The target is N-acetyl-S-hydroxy-L-cysteine reductase from Bacillales.

Target sequence: MSDVVNIVVWSKKGCSYCEEVKNYLNEKGFPFQNIDVSEKEKLRDILQVKYGVRHVPVVEIGRGNQYQGITEIGIEHLDLALANHAQIKEAKR

Starting nanobody, numbered sequentially along its chain: EVQLVESGGGVVQPGRSLRLSCAASGFTLSDDEMHWVRQAPGKGLEWIGNINSDGGTQYNPSLKSLVTISRDDSTNTLYLQMNSLRAEDTAIYYCARISVYGGSDEPSDLSWGKGTLVTVSS

The predicted pose of the binder on its target:
Amino acid sequence: MSDVVNIVVWSKKGCSYCEEVKNYLNEKGFPFQNIDVSEKEKLRDILQVKYGVRHVPVVEIGRGNQYQGITEIGIEHLDLALANHAQIKEAKR
Amino acid sequence: EVQLVESGGGVVQPGRSLRLSCAASGFTLSDDEMHWVRQAPGKGLEWIGNINSDGGTQYNPSLKSLVTISRDDSTNTLYLQMNSLRAEDTAIYYCARISVYGGSDEPSDLSWGKGTLVTVSS
């Protein structure tokens, strides 16, 4: 089965919570792409116009037209989003 | 050198459709995250949507039913289809590229096109 969600993590260097998110995804075996905003403040302009926030981390999860952005602090929000995408996949069977 | 060149703008009547193009060079579109953003006269930037490297799309909820983002990998061209155009869609439309990296800490870059003007006027 190649029905894998796509994950994009917006992060910066020196951000311990960003590293916690990346480590969690690695432990769970979820590949992800990284957008590192460390030296490019203009990248935060995209976060601001898209999600209304300028902080990191922000985790984008989905596939096709069912993406969500997690801007809330806490691994529990990421864990819930991952579970929701698994539940959606099962329902479409 | 990364370059993005938007085209397809012009004066159109309300209710019509328009497809904008963004010709990319210096990188492969499908490797990165591509966005459409617009700026109406006297307003700030408004995010329209993006297409991710896997081809998945996200849209501004207020525009979701009116726009479609696609790309043609053989011509390295990004598209924005806009339907049922309204006067408030008058803006300069920009494509933007955000470089992404698989699990690495490489700093990302942001590149913008020069924009293409769309004027919706009766």

All structures and changes in binding described here are computational predictions, not measurements.

## Mutant 1: S99F

In the S99F mutant, recognition of the target is predicted to be far poorer than in the starting design, our first incumbent. Ser99, in the binder's CDR3, only grazes target Asn34 and Ile35. With phenylalanine there, the complex cannot be modelled reliably. The ring may be too bulky for this part of the loop, but there are no contacts to confirm that.

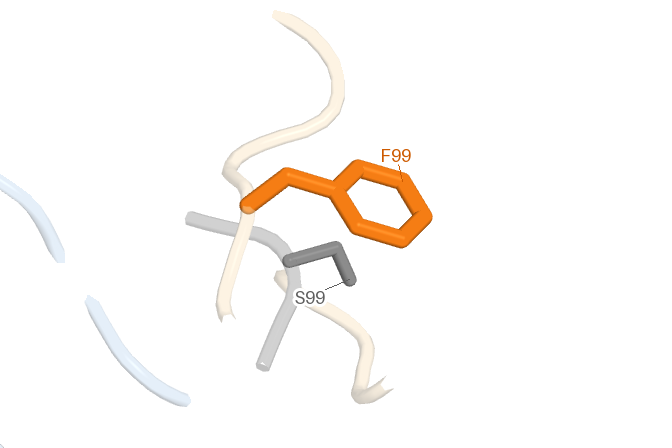
S99F, with the old side chain in gray and the new in orange; target residues, blue in close-ups, are too distant to appear here. In every panel, a dashed line is a polar contact in that particular model; only those that persist from model to model count as bonds in the text.

## Mutant 2: S104G and L110T

The computed verdict on S104G with L110T, both in CDR3, is greatly reduced binding. In the incumbent, Ser104 makes a backbone hydrogen bond with target Asn34, and Leu110 rests against the target helix at Lys42, Leu43 and Ile46. The mutant has no dependable bound model. Glycine may loosen the loop and threonine may cover the helix poorly, but their effects cannot be separated.

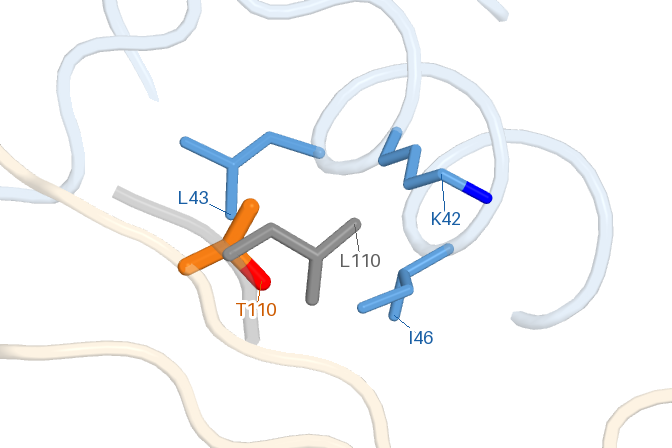
L110T beside target Lys42, Leu43 and Ile46.

## Mutant 3: E33L

Scoring the CDR1 mutation E33L gives a detrimental prediction. Binder Glu33 sits near the like charge of target Glu60; leucine removes that pairing and meets target Val8 and Ile35. However, binder Ser53 loses its hydrogen bond to target Gln33, and binder Asp54 lets go of target Asn6 and Tyr67. New hydrogen bonds elsewhere apparently do not make up for this disturbance of CDR2.

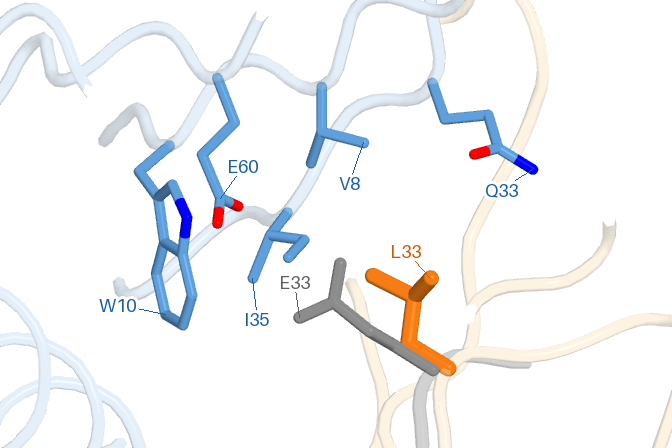
E33L among target Val8, Trp10, Gln33, Ile35 and Glu60.

## Mutant 4: P107G

When P107G is applied, binding is expected to weaken. Pro107 in CDR3 only brushes target Lys13 and Asp36, and glycine keeps a faint contact with the latter. So small a difference explains little. More plausibly, the proline ring restrains the loop in a useful shape, while glycine leaves it flexible.

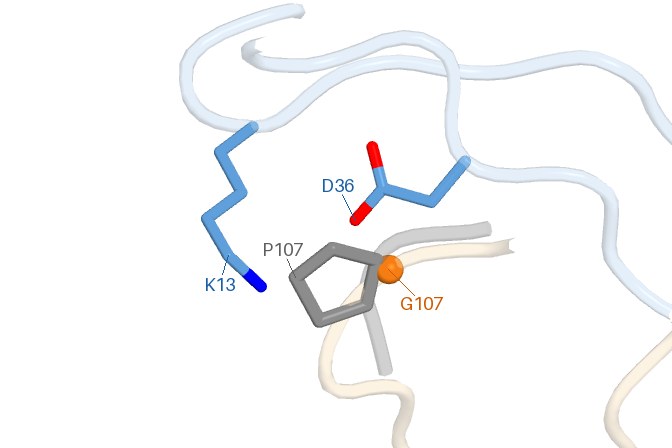
P107G near target Lys13 and Asp36.

## Mutant 5: V100L

The modelled effect of V100L on binding is detrimental. Val100 in CDR3 lies against Gln33 and Ile35 on a target strand. Leucine keeps both and also reaches target Val8, but two hydrogen bonds disappear: binder Ser53 to target Gln33, and the backbone link from binder Thr57 to target Gly64. The extra bulk may nudge CDR2 out of place.

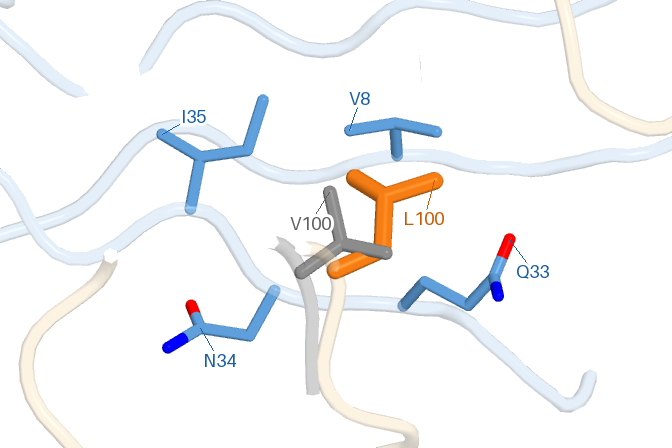
V100L with target Val8, Gln33, Asn34 and Ile35.

## Mutant 6: N52L and Q58N

Here N52L and Q58N are evaluated together, and the result is a far looser predicted binder than the incumbent. Both original CDR2 residues lean on target Tyr67, and binder Asn52 also hydrogen-bonds to it. The mutant cannot be placed on the target with any certainty. Leucine's side chain cannot form that bond, and asparagine has less reach than glutamine, so either mutation could be responsible.

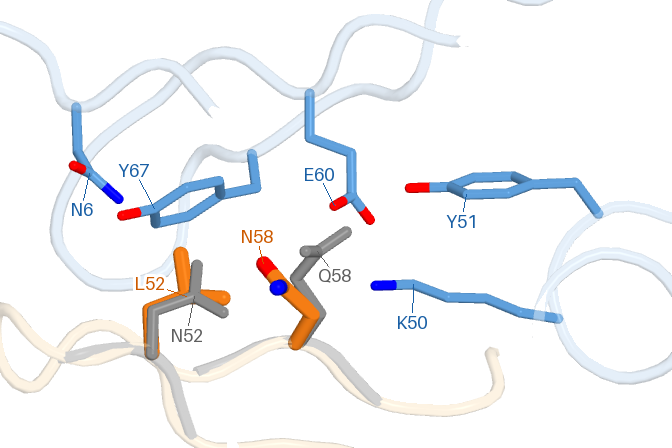
N52L and Q58N, laid onto the incumbent's pose, with target Asn6, Lys50, Tyr51, Glu60 and Tyr67.

## Mutant 7: G56A

In the G56A mutant, predicted recognition of the target is poorer. Gly56 in CDR2 skims target Gly64 and Tyr67. Alanine presses against both, and binder Gln58 gains a hydrogen bond to target Lys50. Yet binder Asp54 and Thr57 lose their hydrogen bonds to target Tyr67 and Gly64, respectively, suggesting that even a methyl group crowds this loop.

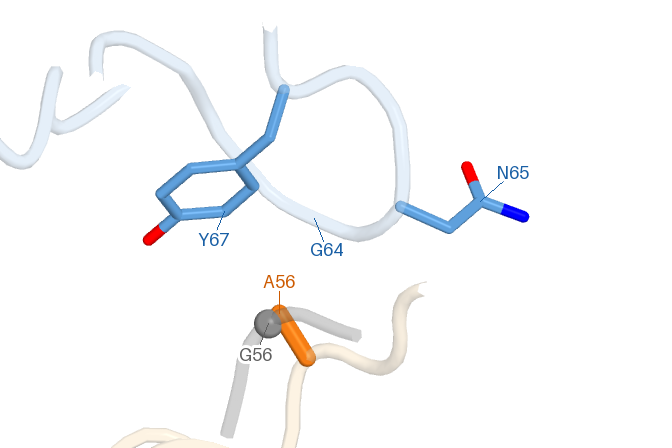
G56A next to target Gly64, Asn65 and Tyr67.

## Mutant 8: P107H

The verdict on P107H is reduced predicted binding. Histidine retains this CDR3 position's glancing contacts with target Lys13 and Asp36 and adds an equally light one with target Ser38. Since both tiny glycine and large histidine fall short, the likely common cause is the loss of proline's backbone constraint.

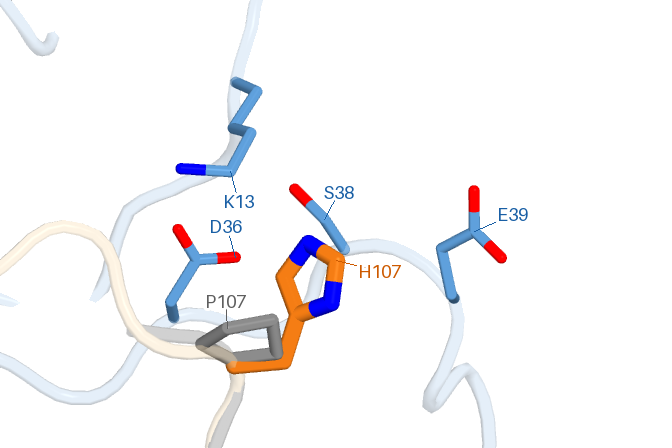
P107H near target Lys13, Asp36, Ser38 and Glu39.

## Mutant 9: V100T

The V100T mutant is scored as strongly detrimental to predicted binding. Threonine has valine's shape, with a hydroxyl replacing one methyl. It still contacts target Ile35 but now hydrogen-bonds to target Gln33, as does the backbone of binder Gly102, while binder Ser53 loses its bond to that glutamine. Nonpolar packing seems to be worth more here than new polar bonds.

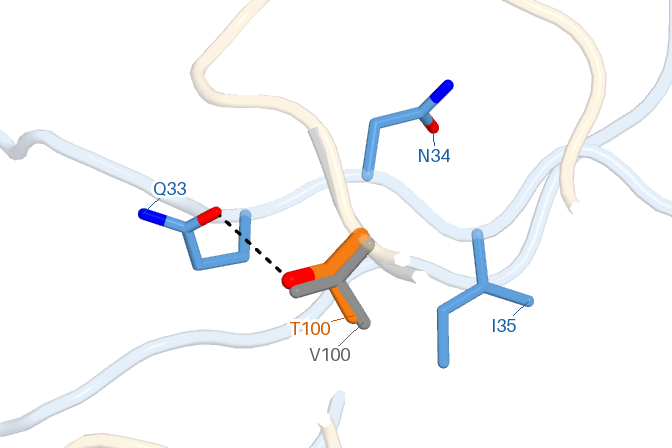
V100T against target Gln33, Asn34 and Ile35.

## Mutant 10: Y101S

With Y101S applied, the modelled hold on the target weakens. This CDR3 position pairs with target Asn34 through a hydrogen bond between backbones, and serine preserves it. The contacts therefore do not explain the loss; the aromatic ring may help support the binder's own loop.

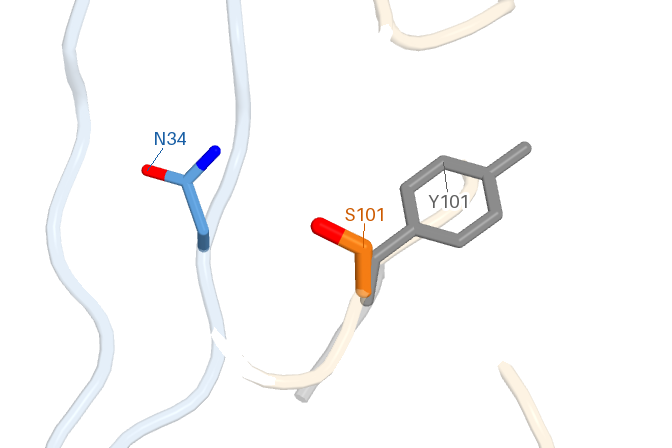
Y101S opposite target Asn34.

## Mutant 11: S53T and G102M

The predicted effect of S53T with G102M is favorable, and this mutant becomes the incumbent. In CDR2, Thr53 keeps the hydrogen bond to target Gln33 and adds packing against it. In CDR3, Gly102 hardly reaches target Phe32 and Gln33, whereas methionine lies across both. Each mutation adds nonpolar surface without costing an existing contact, which probably explains the gain, though neither can be credited alone.

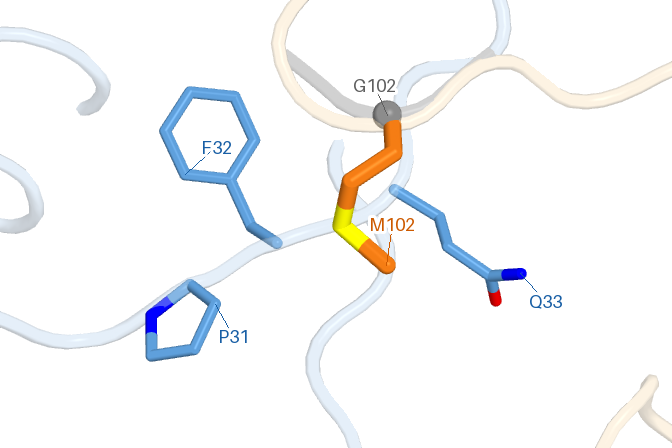
G102M with target Pro31, Phe32 and Gln33.

## Mutant 12: V100I and D109Y

Evaluating V100I with D109Y, both in CDR3, gives a much looser predicted binder than the new incumbent. Isoleucine, like leucine, extends to target Val8. Binder Asp109 forms a salt bridge with target Lys40, which tyrosine replaces with simple packing, and binder Pro107 loses contact with target Glu39. The missing charge pair, the added bulk at binder position 100, or both could account for the drop.

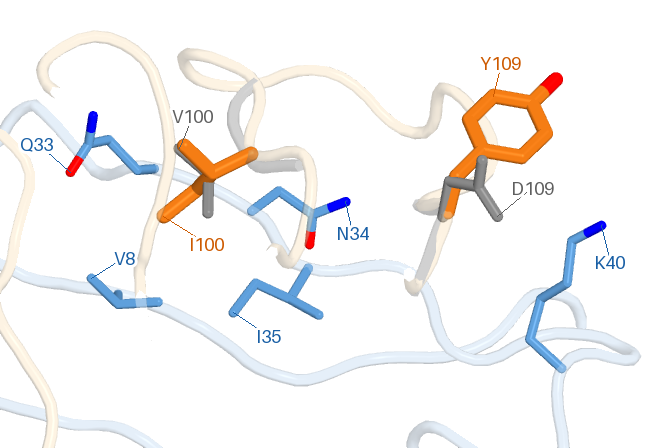
V100I and D109Y with target Val8, Gln33, Asn34, Ile35 and Lys40.

## Mutant 13: V100Q

In the V100Q mutant, computed recognition is far poorer. Glutamine still lies against target Gln33 and Ile35, but binder Thr53 loses its hold on Gln33, and binder Asn52 loses its hydrogen bond to target Tyr67. New bonds from binder Asp54 and Met102 do not compensate. Glutamine is both longer and more polar than valine, and this site appears to resist either change.

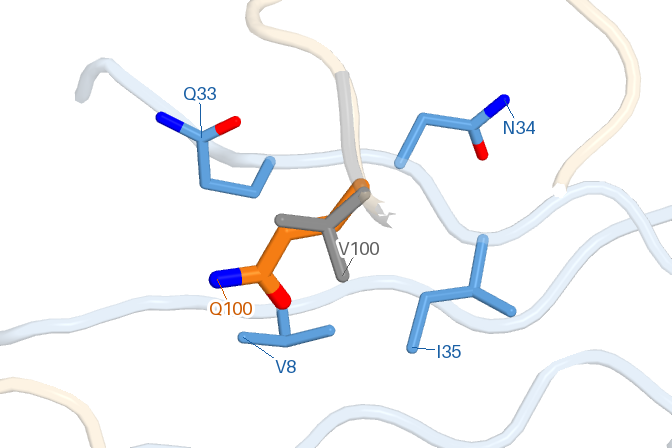
V100Q beside target Val8, Gln33, Asn34 and Ile35.

## Mutant 14: Q58M

The computed verdict on Q58M is improved binding, and the mutation is carried forward. Gln58 in CDR2 hydrogen-bonds to target Tyr51 and touches target Tyr67. Methionine gives up the bond but nestles among target Lys50, Tyr67 and Gln68. A flexible nonpolar chain probably suits the aromatic ring and the lysine's hydrocarbon stem. Elsewhere, binder Asp54 and Met102 gain packing with target Tyr67 and Pro31, respectively, while binder Gly103 loses its backbone bond to target Phe32.

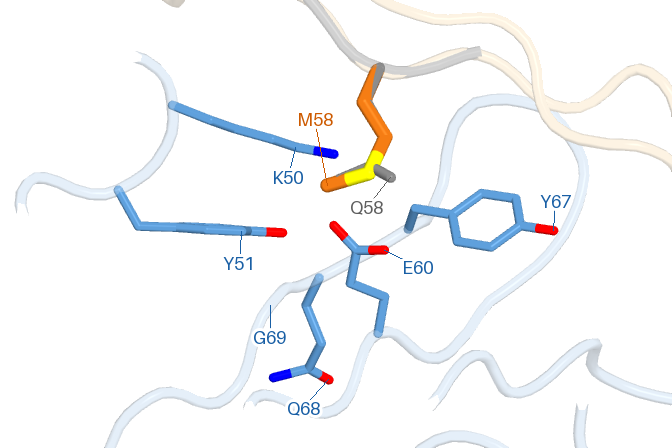
Q58M amid target residues including Lys50, Tyr51, Tyr67 and Gln68.

## Mutant 15: M58I

Scoring M58I returns a strongly detrimental prediction. Isoleucine keeps target Tyr67 but misses target Lys50 and Gln68, and binder Asp54 no longer rests against the tyrosine. Hydrophobicity alone is evidently insufficient at this CDR2 position: the shorter, branched side chain seems unable to span the surface that methionine covers.

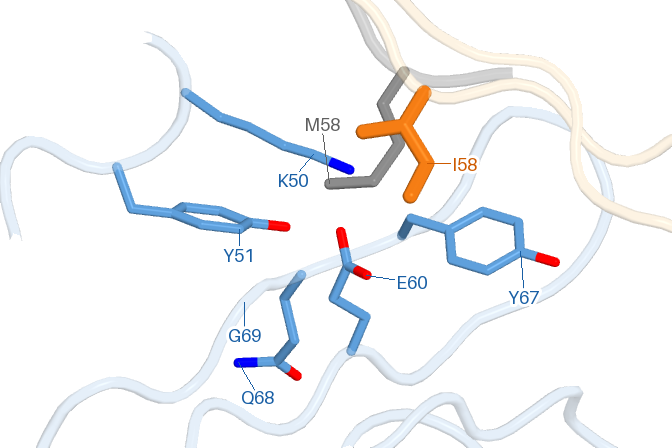
M58I with target residues including Lys50, Tyr67 and Gln68.

## Mutant 16: M102P

When M102P is applied, the interaction is expected to weaken. The incumbent's Met102 covers target Pro31 and Phe32, whereas proline makes only marginal contact with target Phe32 and Gln33. Binder Gly103 regains its backbone bond to target Phe32, but that apparently matters less than the lost packing. Proline may also constrain this part of CDR3 unhelpfully.

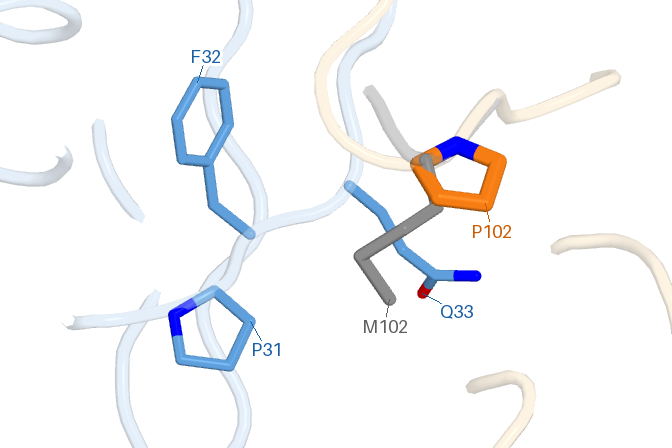
M102P near target Pro31, Phe32 and Gln33.

## Mutant 17: N52Y

The modelled effect of N52Y on binding is favorable, making this mutant the incumbent. Before the mutation, Asn52 in CDR2 simply rests against target Tyr67. Tyrosine keeps that contact, extends to target Val8 and Glu60, and hydrogen-bonds to target Lys50 and Glu60. A ring tipped with a hydroxyl seems well matched to this partly nonpolar, partly charged patch. Binder Leu110 also gains contact with target Ile46, while binder Asp54 loses its packing against target Tyr67.

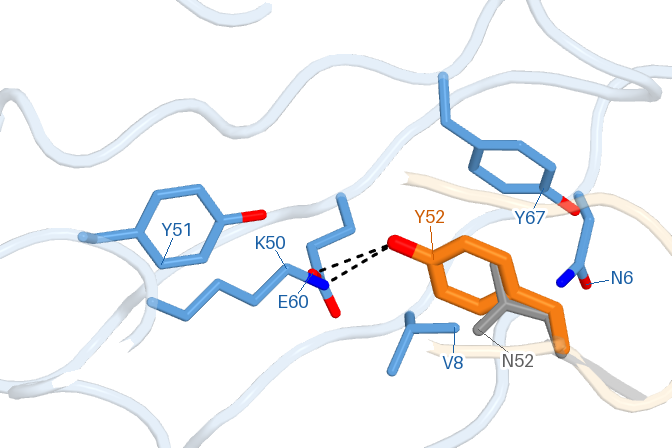
N52Y among target residues including Val8, Lys50, Glu60 and Tyr67.

## Mutant 18: Y52R

Y52R is the mutation under evaluation, and it yields a far looser predicted binder than the incumbent. Arginine does not pair with target Glu60, despite their opposite charges. It engages target Asn6 and Tyr67, abandoning target Val8, Lys50 and Glu60. The rest of CDR2 seems to suffer too: Asp54 loses its hydrogen bond to target Tyr67, Thr57 trades its backbone bond with target Gly64 for a bond to target Asn65, and Met58 leaves target Lys50.

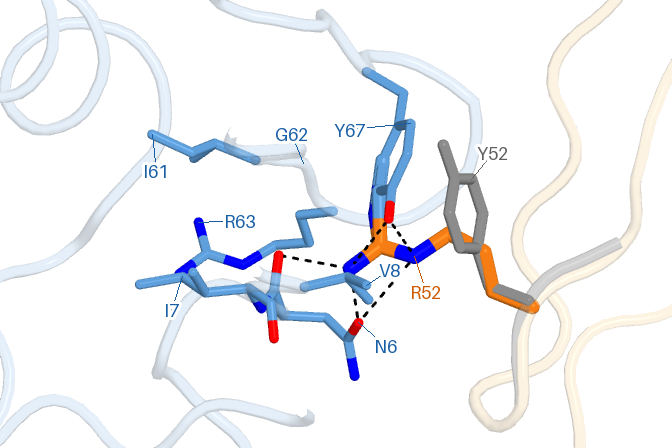
Y52R with target residues including Asn6, Val8 and Tyr67.

## What the target wants

The best design overall is mutant 17, which carries N52Y, S53T, Q58M and G102M. It is predicted to bind far better than the start, and its interface is modelled with confidence.

Final sequence: EVQLVESGGGVVQPGRSLRLSCAASGFTLSDDEMHWVRQAPGKGLEWIGNIYTDGGTMYNPSLKSLVTISRDDSTNTLYLQMNSLRAEDTAIYYCARISVYMGSDEPSDLSWGKGTLVTVSS

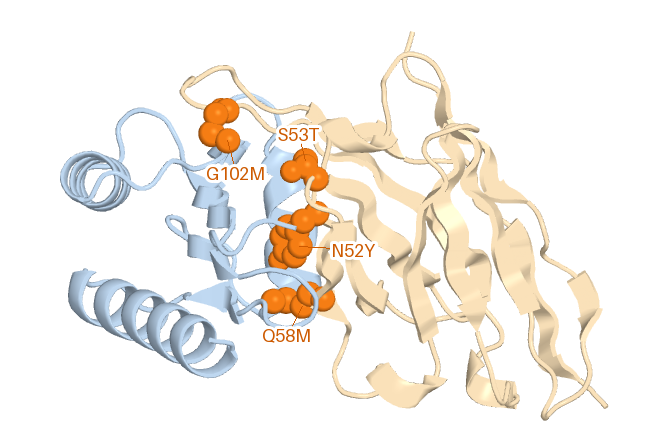
The final complex, with the target in pale blue, the binder in pale orange and side chains that differ from the start as orange spheres.

In CDR2, the predictions favor side chains that spread over the target surface around Lys50 and Tyr67: a hydroxyl-bearing aromatic at binder position 52 and a long, unbranched nonpolar residue at 58. Between them, they favor threonine at 53 facing target Gln33, though it is tested only alongside G102M, and glycine at 56.

In CDR3, they favor small, nonpolar Val100 against target Gln33 and Ile35, and Met102 across target Pro31 to Gln33. Binder Ser99, Tyr101 and Pro107 are preferred despite little side-chain contact, perhaps because they shape the loop.

The modelled interface also rests on positions not tested individually. Binder Ile98, Leu110 and Trp112 cover the hydrophobic patch around target Ile46, binder Trp47 and Asn50 meet target Lys50, and binder Ser108 pairs with the backbone of target Asp36. Binder Asp105 and Asp109 form salt bridges with target Lys22 and Lys40, respectively.

The predictions disfavor a bulky ring at binder position 99, added size or polarity at 100, proline at 102, isoleucine at 58 and arginine at 52. They also warn against gaining local packing at the expense of the hydrogen bonds made by binder positions 53, 54 and 57, a trade that accompanies weaker predicted binding in E33L, G56A and V100L.